User: The target is a copper amine oxidase-like N-terminal domain-containing protein from a bioreactor metagenome.

Target sequence: MLKRKIIITIGATTMTAGTDTVTLDAPAYINADSYTMLPVRAIAESFGATVTWDAASKTVTVLSGQRIISMTIGSKTMYINGTPVAMNTAAAITSDRTFLPVRDLANALGISAINWTEASGTVTLN

Starting nanobody, numbered sequentially along the chain: QVQLQESGGGLEQAGDSLRLSCAASGLTDSIFAMGWFRQAPGKEREFVAYIIWFGGRTYYTNSVKGRFTISRDNAKNTVYLQMNSLKPEDTAVYYCARKDDLSGPLTESNAAYWGQGTQVTVSS

A model of the two together, with the target as the first chain:
């Protein structure tokens, strides 16, 4: 897994991944239950992960190094190498893109440092 | 060091209004949400209202909807609770709470910082 600094701002159409600028198909947002929701594919692929989607089961699978992560839309449970991990809000589709809560996505990808900057609405993942 | 300073409590008659203020200091660029809880004598502390600092979305417990309004002044790092149409059951110590954890609702269990409380007493 590549180690990179992600800088993503609520509502923005791009994010920074290390020195790269990545175009987002759908921006990060704060959902109705106050959870900060991040785009799974854009962030996972920025770390070199492979992301696949199965429309029949509405399931996203992320392959990141030795990790196999699966999440089903509407479920509050994701799986990391087959182990269930509970989430406080469900995986969601917004604008045809899968979103997870920030802490659950960070856990899935092994990201240990999360920072919030209130003035700009910016999340930093290391 | 993070501190929350409440002010504005007092003795009021039913039907009156009161405005509470809570000024935050310390690490104010990390505030995610601020809000108010209250504890009546002999009862558990209960949620009243909170506001998400970025964007200003507000949330209320049912018993105060339409009577209480939460707002914030980002420049002063201050949250306000405007309490209109006060009732005797609003009598409580009101606590300011702050969450810096960047995701999720403000709850009693996830609040990182608390004020010392300000007494509101509403007589009939």
């Amino acid at each position: 897994m590549l180690k990179r600094k992600i800088i993503i701002t609520i509502g923005a159409t791009t994010m920074t991944a290390g020195t790269d600028t990545v175009t987002l198909d759908a921006p990060a947002y704060i959902n109705a239950d106050s959870y900060t929701m991040l785009p799974v594919r854009a962030i996972a692929e920025s770390f070199g992960a492979t992301v696949t989607w199965d429309a029949a089961s509405k399931t996203v699978t992320v392959l990141s190094g030795q990790r196999i992560i699966s999440m089903t839309i509407g479920s509050k449970t994701m799986y990391i190498n087959g182990t269930p991990v509970a989430m406080n809000t469900a995986a969601a589709i917004t604008s045809d893109r899968t979103f997870l809560p920030v802490r659950d996505l960070a856990n899935a990808l092994g990201i240990s440092a999360i920072n919030w900057t209130e003035a700009s609405g910016t999340v930093t993942l290391n | 060091q993070v501190q929350l300073q409440e002010s504005g409590g007092g003795l009021e008659q039913a039907g009156d209004s009161l405005r509470l203020s809570c000024a935050a200091s310390g690490l104010t660029d990390s505030i995610f949400a601020m809000g108010w809880f209250r504890q009546a004598p002999g009862k558990e502390r209960e949620f009243v209202a909170y506001i998400i600092w970025f964007g200003g979305r507000t949330y209320y417990t049912n018993s105060v909807k339409g009577r209480f309004t939460i707002s914030r002044d980002n420049a002063k790092n201050t949250v306000y609770l405007q309490m209109n149409s006060l009732k005797p059951e609003d009598t409580a110590v009101y606590y300011c709470a702050r969450k810096d954890d960047l995701s999720g609702p403000l709850t009693e269990s996830n609040a990182a910082y608390w004020g010392q409380g300000t007494q509101v007493t509403v007589s009939s």

Model: Every structure and binding outcome here is a computed prediction, with no measurement behind it.

User: Should a candidate with I31→V + D101→E bind worse than the starting nanobody?

Model: No, it is predicted to bind better, and it becomes the baseline. In the binder's CDR1, V31 keeps the backbone hydrogen bond to target W116 and adds packing against target E118. In CDR3, the longer E101 preserves the salt bridge to target R103. The new packing may help, but this pair cannot show which mutation matters.

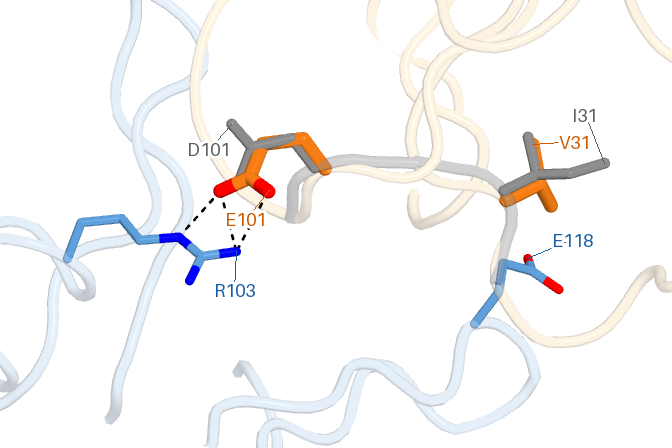
Binder I31→V + D101→E beside target R103 and E118, with old side chains gray, new ones orange and target residues blue. In every panel, a dashed line is a polar contact in that particular model; the text counts only contacts that most of the models share.

User: What happens to binding with D29→T + G104→Y?

Model: Predicted binding drops sharply, so the baseline stays. Binder D29 and G104 make backbone-to-backbone hydrogen bonds with target E118 and S34, respectively. The candidate has no reliable bound structure. A tyrosine may not fit where glycine brings the chains so close, though either mutation could be responsible.

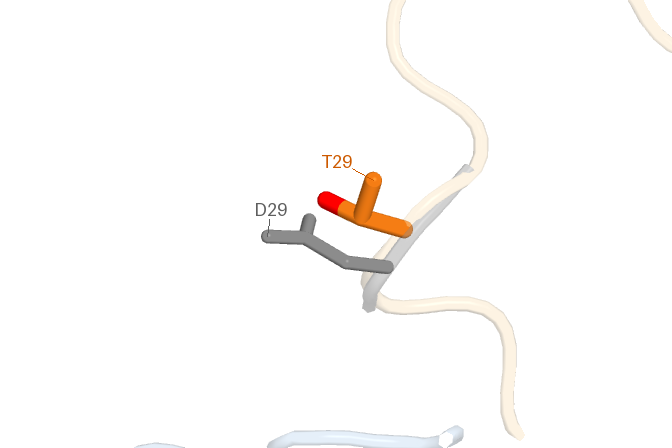
Binder D29→T laid onto the earlier design's pose, with no target residue close enough to draw.

User: Is S103→R worth synthesizing for tighter binding?

Model: No, it is expected to bind far worse. Binder S103 in CDR3 rests against target T36 and hydrogen-bonds to its backbone. With arginine, the binder cannot be placed with confidence. A long, charged side chain probably suits this spot poorly compared with a small hydroxyl.

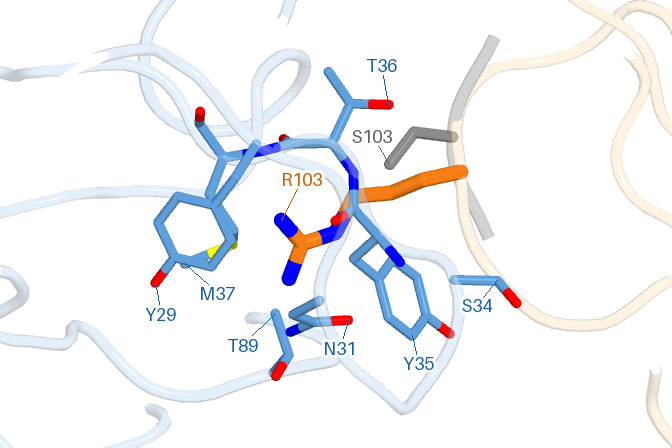
Binder S103→R laid onto the earlier design's pose, with target residues including S34, Y35, T36 and M37.

User: Should F32→I bind worse than the baseline?

Model: Yes, far worse in the prediction. Binder F32 in CDR1 lies against target I30 and W116, while the isoleucine candidate yields no dependable pose. Both residues are hydrophobic, so the reach and flat face of the ring may be what this patch needs.

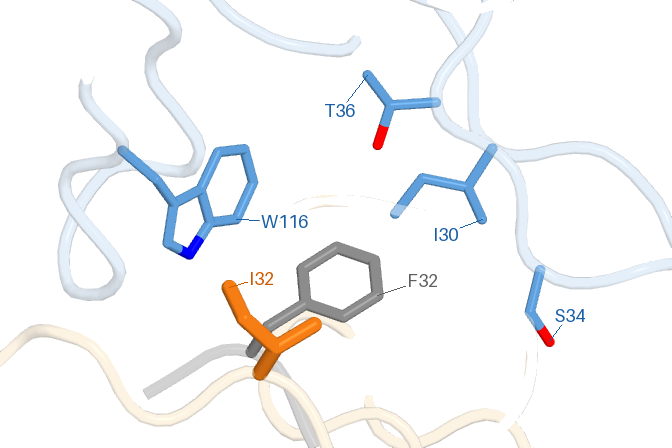
Binder F32→I with target I30, S34, T36 and W116.

User: How does binding respond to K99→Q?

Model: Computed binding stays put, and the baseline keeps K99. Although this binder position is in CDR3, neither lysine nor glutamine touches the target consistently, which may be why removing the charge matters little.

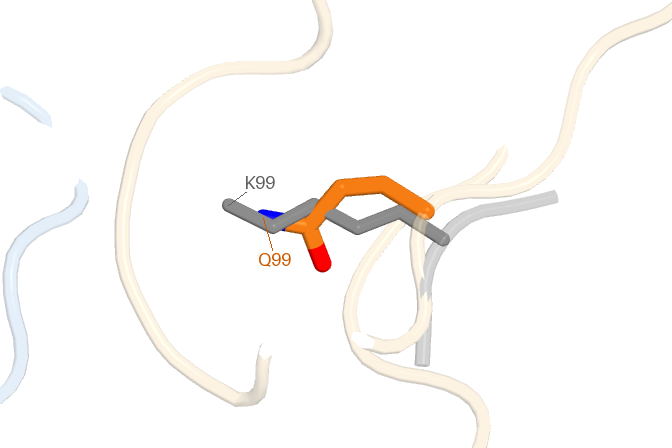
Binder K99→Q, with no target residue near enough to show.

User: Would S30→M + P105→R be worth making?

Model: No, its predicted binding is much weaker. Binder S30 in CDR1 only grazes target W116, whereas P105 in CDR3 sits against target Y35. The candidate's placement is too uncertain to read new contacts. Proline rings often pair well with aromatics, so that loss is a plausible cause, but the methionine could contribute too.

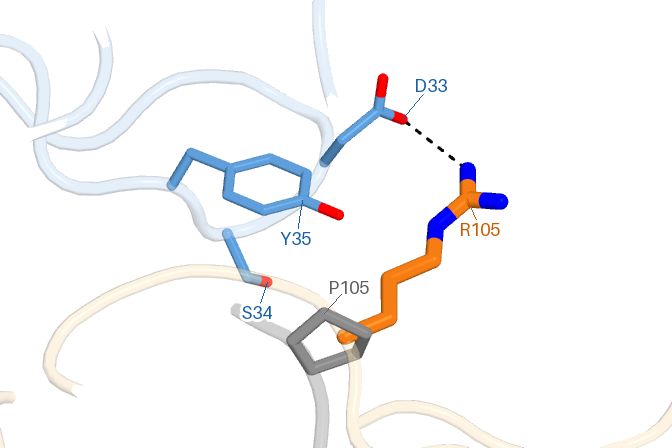
Binder P105→R with target D33, S34 and Y35.

User: Would F32→T + F54→Y bind worse than the baseline?

Model: Yes, it is modelled as far worse, with no trustworthy bound arrangement. Threonine removes the binder ring that meets target I30 and W116. Tyrosine adds a hydroxyl to binder F54 in CDR2, which nestles among target I10, W116, S120 and G121. Since replacing F32 alone can do comparable harm, the effect of that hydroxyl is unknown.

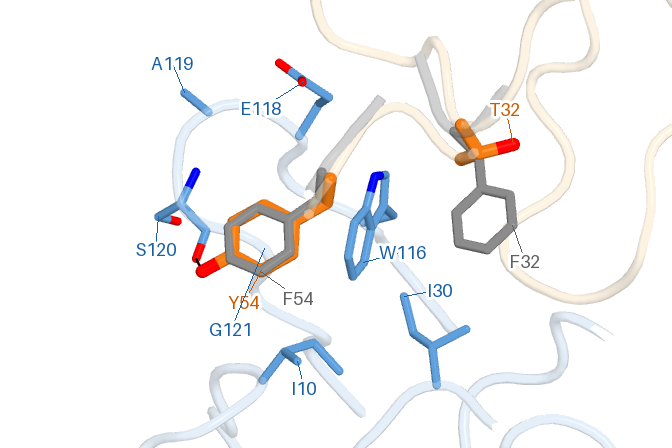
Binder F32→T + F54→Y with target residues including I10, I30, W116, S120 and G121.

User: What does R57→G + Y59→H do to binding?

Model: Predicted binding is about the same, and neither CDR2 mutation is kept. Binder R57 only brushes target A32 in the baseline, and glycine makes no lasting contact. Binder H59 retains tyrosine's hydrogen bond to target S34 but loses the one to the A32 backbone. The contacts with A32 therefore look dispensable.

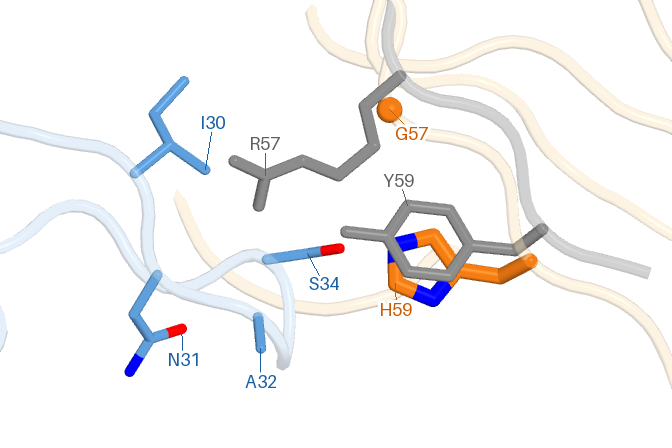
Binder R57→G + Y59→H with target I30, N31, A32 and S34.

User: Is L102→M worth synthesizing for a tighter grip?

Model: Probably not, as computed binding looks unchanged, so leucine stays. Binder L102 in CDR3 hydrogen-bonds through its backbone to target T36 and covers target V102, I114, W116 and V123. Methionine, also hydrophobic and similar in size, keeps all of this and adds packing against T36, to no evident benefit.

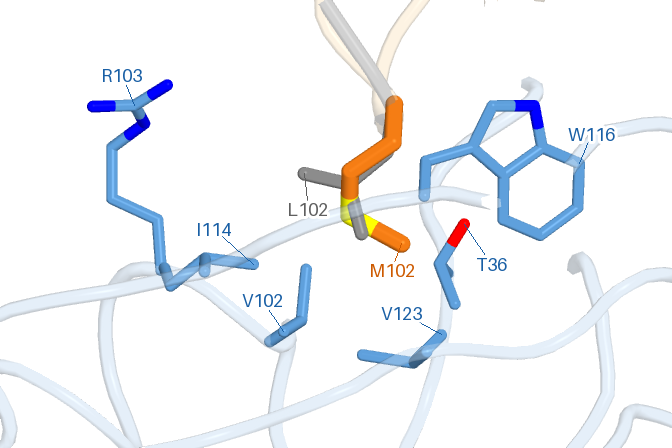
Binder L102→M with target T36, V102, R103, I114, W116 and V123.

User: Should L102→P bind worse than the baseline?

Model: No, it is predicted to bind far better and becomes the new baseline. Binder P102 keeps the backbone hydrogen bond to target T36 and the packing against I114 and W116, but gives up target V102 and V123. The contacts alone do not explain the gain. Proline restricts the backbone, so it may hold CDR3 in a shape ready to bind.

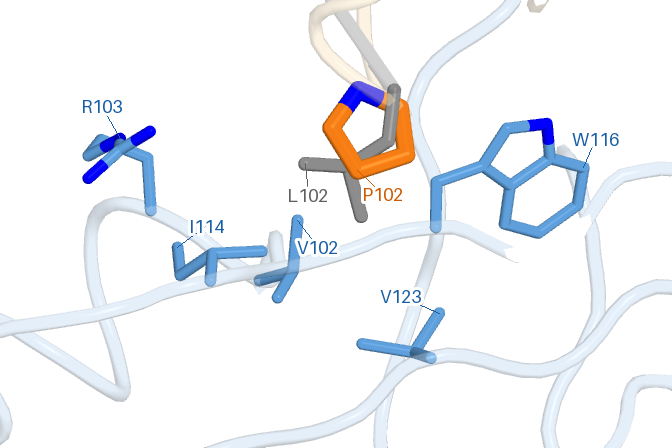
Binder L102→P with target V102, R103, I114, W116 and V123.

User: What happens with V31→F?

Model: Modelled binding decreases, so V31 stays. Binder F31 still makes the backbone hydrogen bond to target W116, but loses valine's packing against target E118. The original isoleucine also lacks that contact, suggesting that the smaller valine settles here more easily than either.

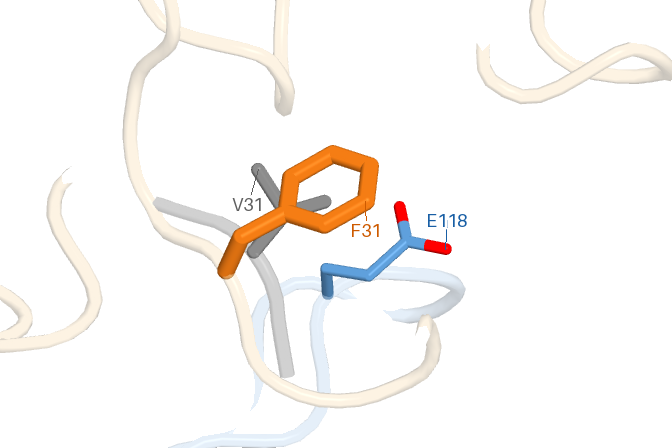
Binder V31→F beside target E118.

User: Is G104→F worth making for tighter binding?

Model: No, it is expected to bind much more weakly. Binder G104 pairs its backbone with that of target S34, and with phenylalanine no convincing complex emerges. This time the glycine is replaced alone, which shows that the position is sensitive. A ring may crowd the target or distort the loop.

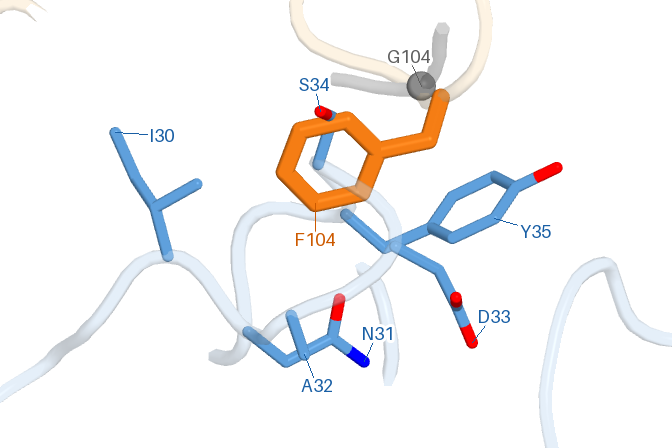
Binder G104→F laid onto the earlier design's pose, with target I30 through Y35.

User: Should the reversal E101→D bind worse than the baseline?

Model: No, the prediction is about the same, and E101 is retained. Either acid on the binder forms the salt bridge to target R103, although with aspartate, binder S103 loses its hydrogen bond to the target T36 backbone. This hints that I31→V drives the first candidate's gain, though the loop now also contains P102.

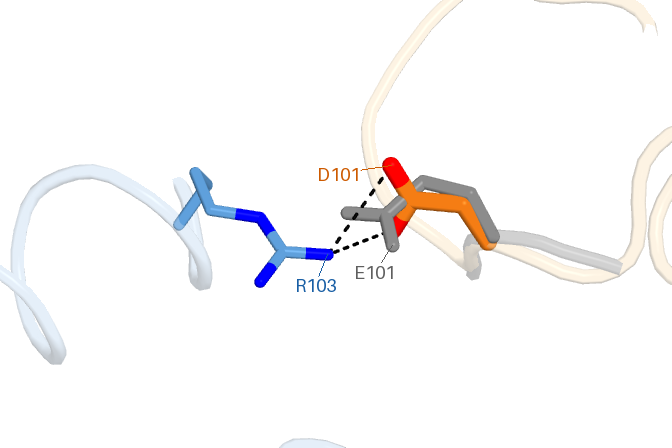
Binder E101→D beside target R103.

User: How does W53→F affect binding?

Model: Predicted binding increases, and this candidate becomes the baseline. In CDR2, binder F53 leans against target E118 as tryptophan does. Binder framework residue R72 gains a salt bridge to E118, while binder V31 stops packing against it. The smaller ring may give the opposite charges room to meet.

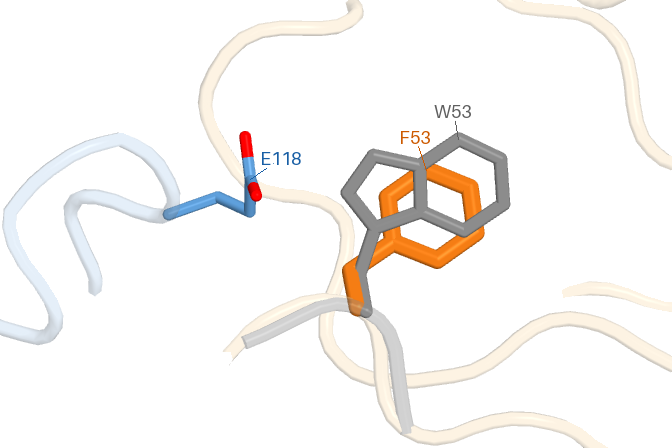
Binder W53→F beside target E118.

User: Would G104→M be worth synthesizing?

Model: No, computed binding is far worse. The baseline's backbone hydrogen bond from binder G104 to target S34 cannot be checked in this candidate, whose pose is unreliable. Methionine is flexible, so the trouble appears to extend beyond rigid aromatic rings.

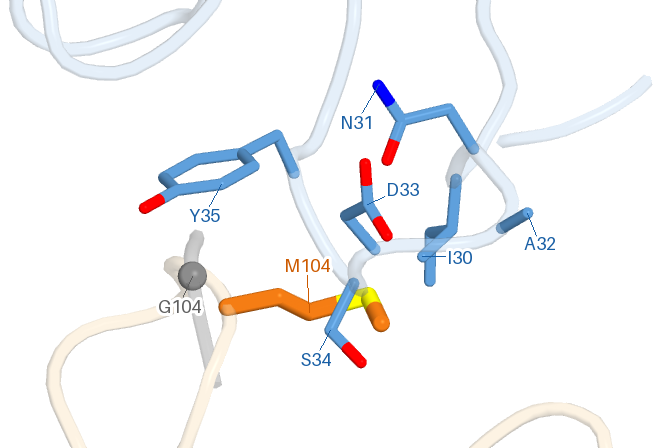
Binder G104→M laid onto the earlier design's pose, with target I30 through Y35.

User: Should Y50→M + G104→S bind worse than the baseline?

Model: Yes, it is predicted to be far worse. Binder Y50 in CDR2 hydrogen-bonds to and presses against target S34, which methionine hardly reaches. Binder S104 contacts target Y35 but loses glycine's backbone bond to S34. Binder S103 also loses its bond and packing with target T36 and touches target R103 instead, while binder Y59 gains packing against S34. The new contacts apparently cannot replace the lost hydrogen bonds, though each mutation's share is unclear.

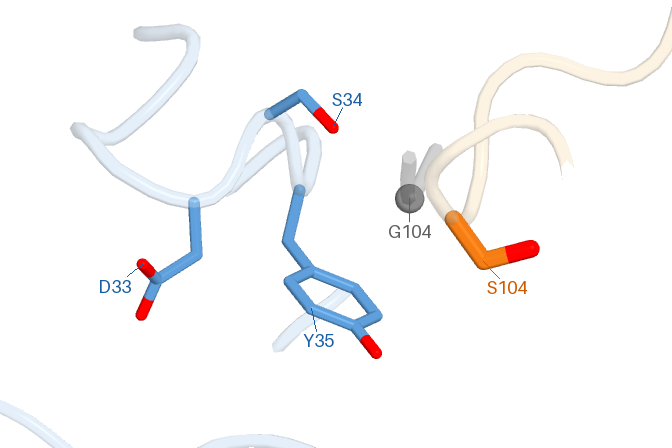
Binder G104→S with target D33, S34 and Y35.

User: What happens to binding with P102→F?

Model: It falls steeply in the prediction, so proline stays. Binder F102 keeps the backbone bond to target T36 and the packing against I114 and W116, and also reaches target V102 and R103. Leucine, methionine and phenylalanine all touch more of the target than proline yet fare worse, which suggests that loop shape matters more here than coverage.

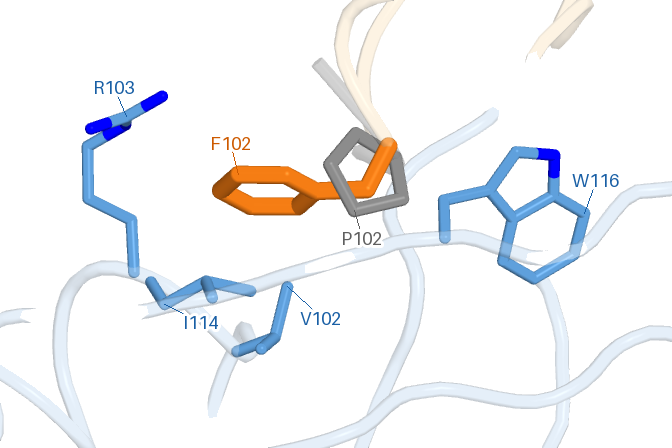
Binder P102→F with target V102, R103, I114 and W116.

User: Which design is best overall?

Model: The one carrying I31→V + W53→F + D101→E + L102→P. It is predicted to bind far better than the starting nanobody, and its modelled interface is confident.

Final sequence: QVQLQESGGGLEQAGDSLRLSCAASGLTDSVFAMGWFRQAPGKEREFVAYIIFFGGRTYYTNSVKGRFTISRDNAKNTVYLQMNSLKPEDTAVYYCARKDEPSGPLTESNAAYWGQGTQVTVSS

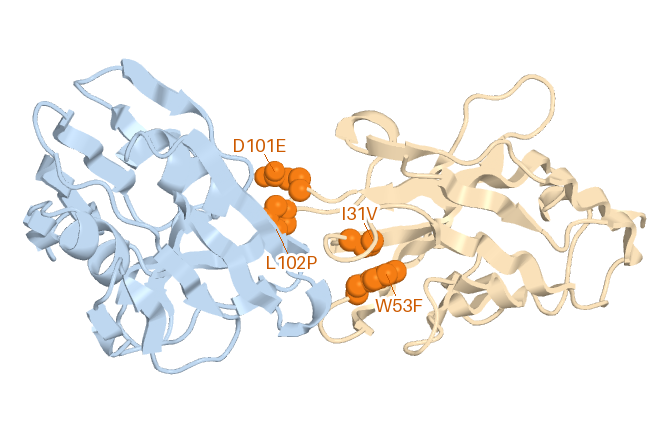
The whole final complex, with the target pale blue, the binder pale orange and side chains that differ from the start as orange spheres.

User: What does this target want from a binder?

Model: The predictions favor a CDR3 with compact residues lying along target S34, Y35 and T36. That means proline at binder 102 against target I114 and W116, serine at 103 bonding to the T36 backbone, and glycine at 104 pairing with the S34 backbone. Binder P105 against target Y35 probably helps, and either acid at 101 serves target R103.

They also favor phenylalanines at binder 32 and 54 against target W116, with firmer evidence for F32. Near target E118, they prefer a small valine at binder 31 and phenylalanine over tryptophan at 53, which may admit the salt bridge from binder R72. The hydrogen bond from binder Y50 to target S34 looks worth keeping, though Y50 is never changed alone. Binder positions 57, 59 and 99 tolerate the mutations tried.

The predictions argue against replacing binder G104, swapping the F32 ring for a branched side chain, or placing arginine at 103 or phenylalanine at 31 or 102.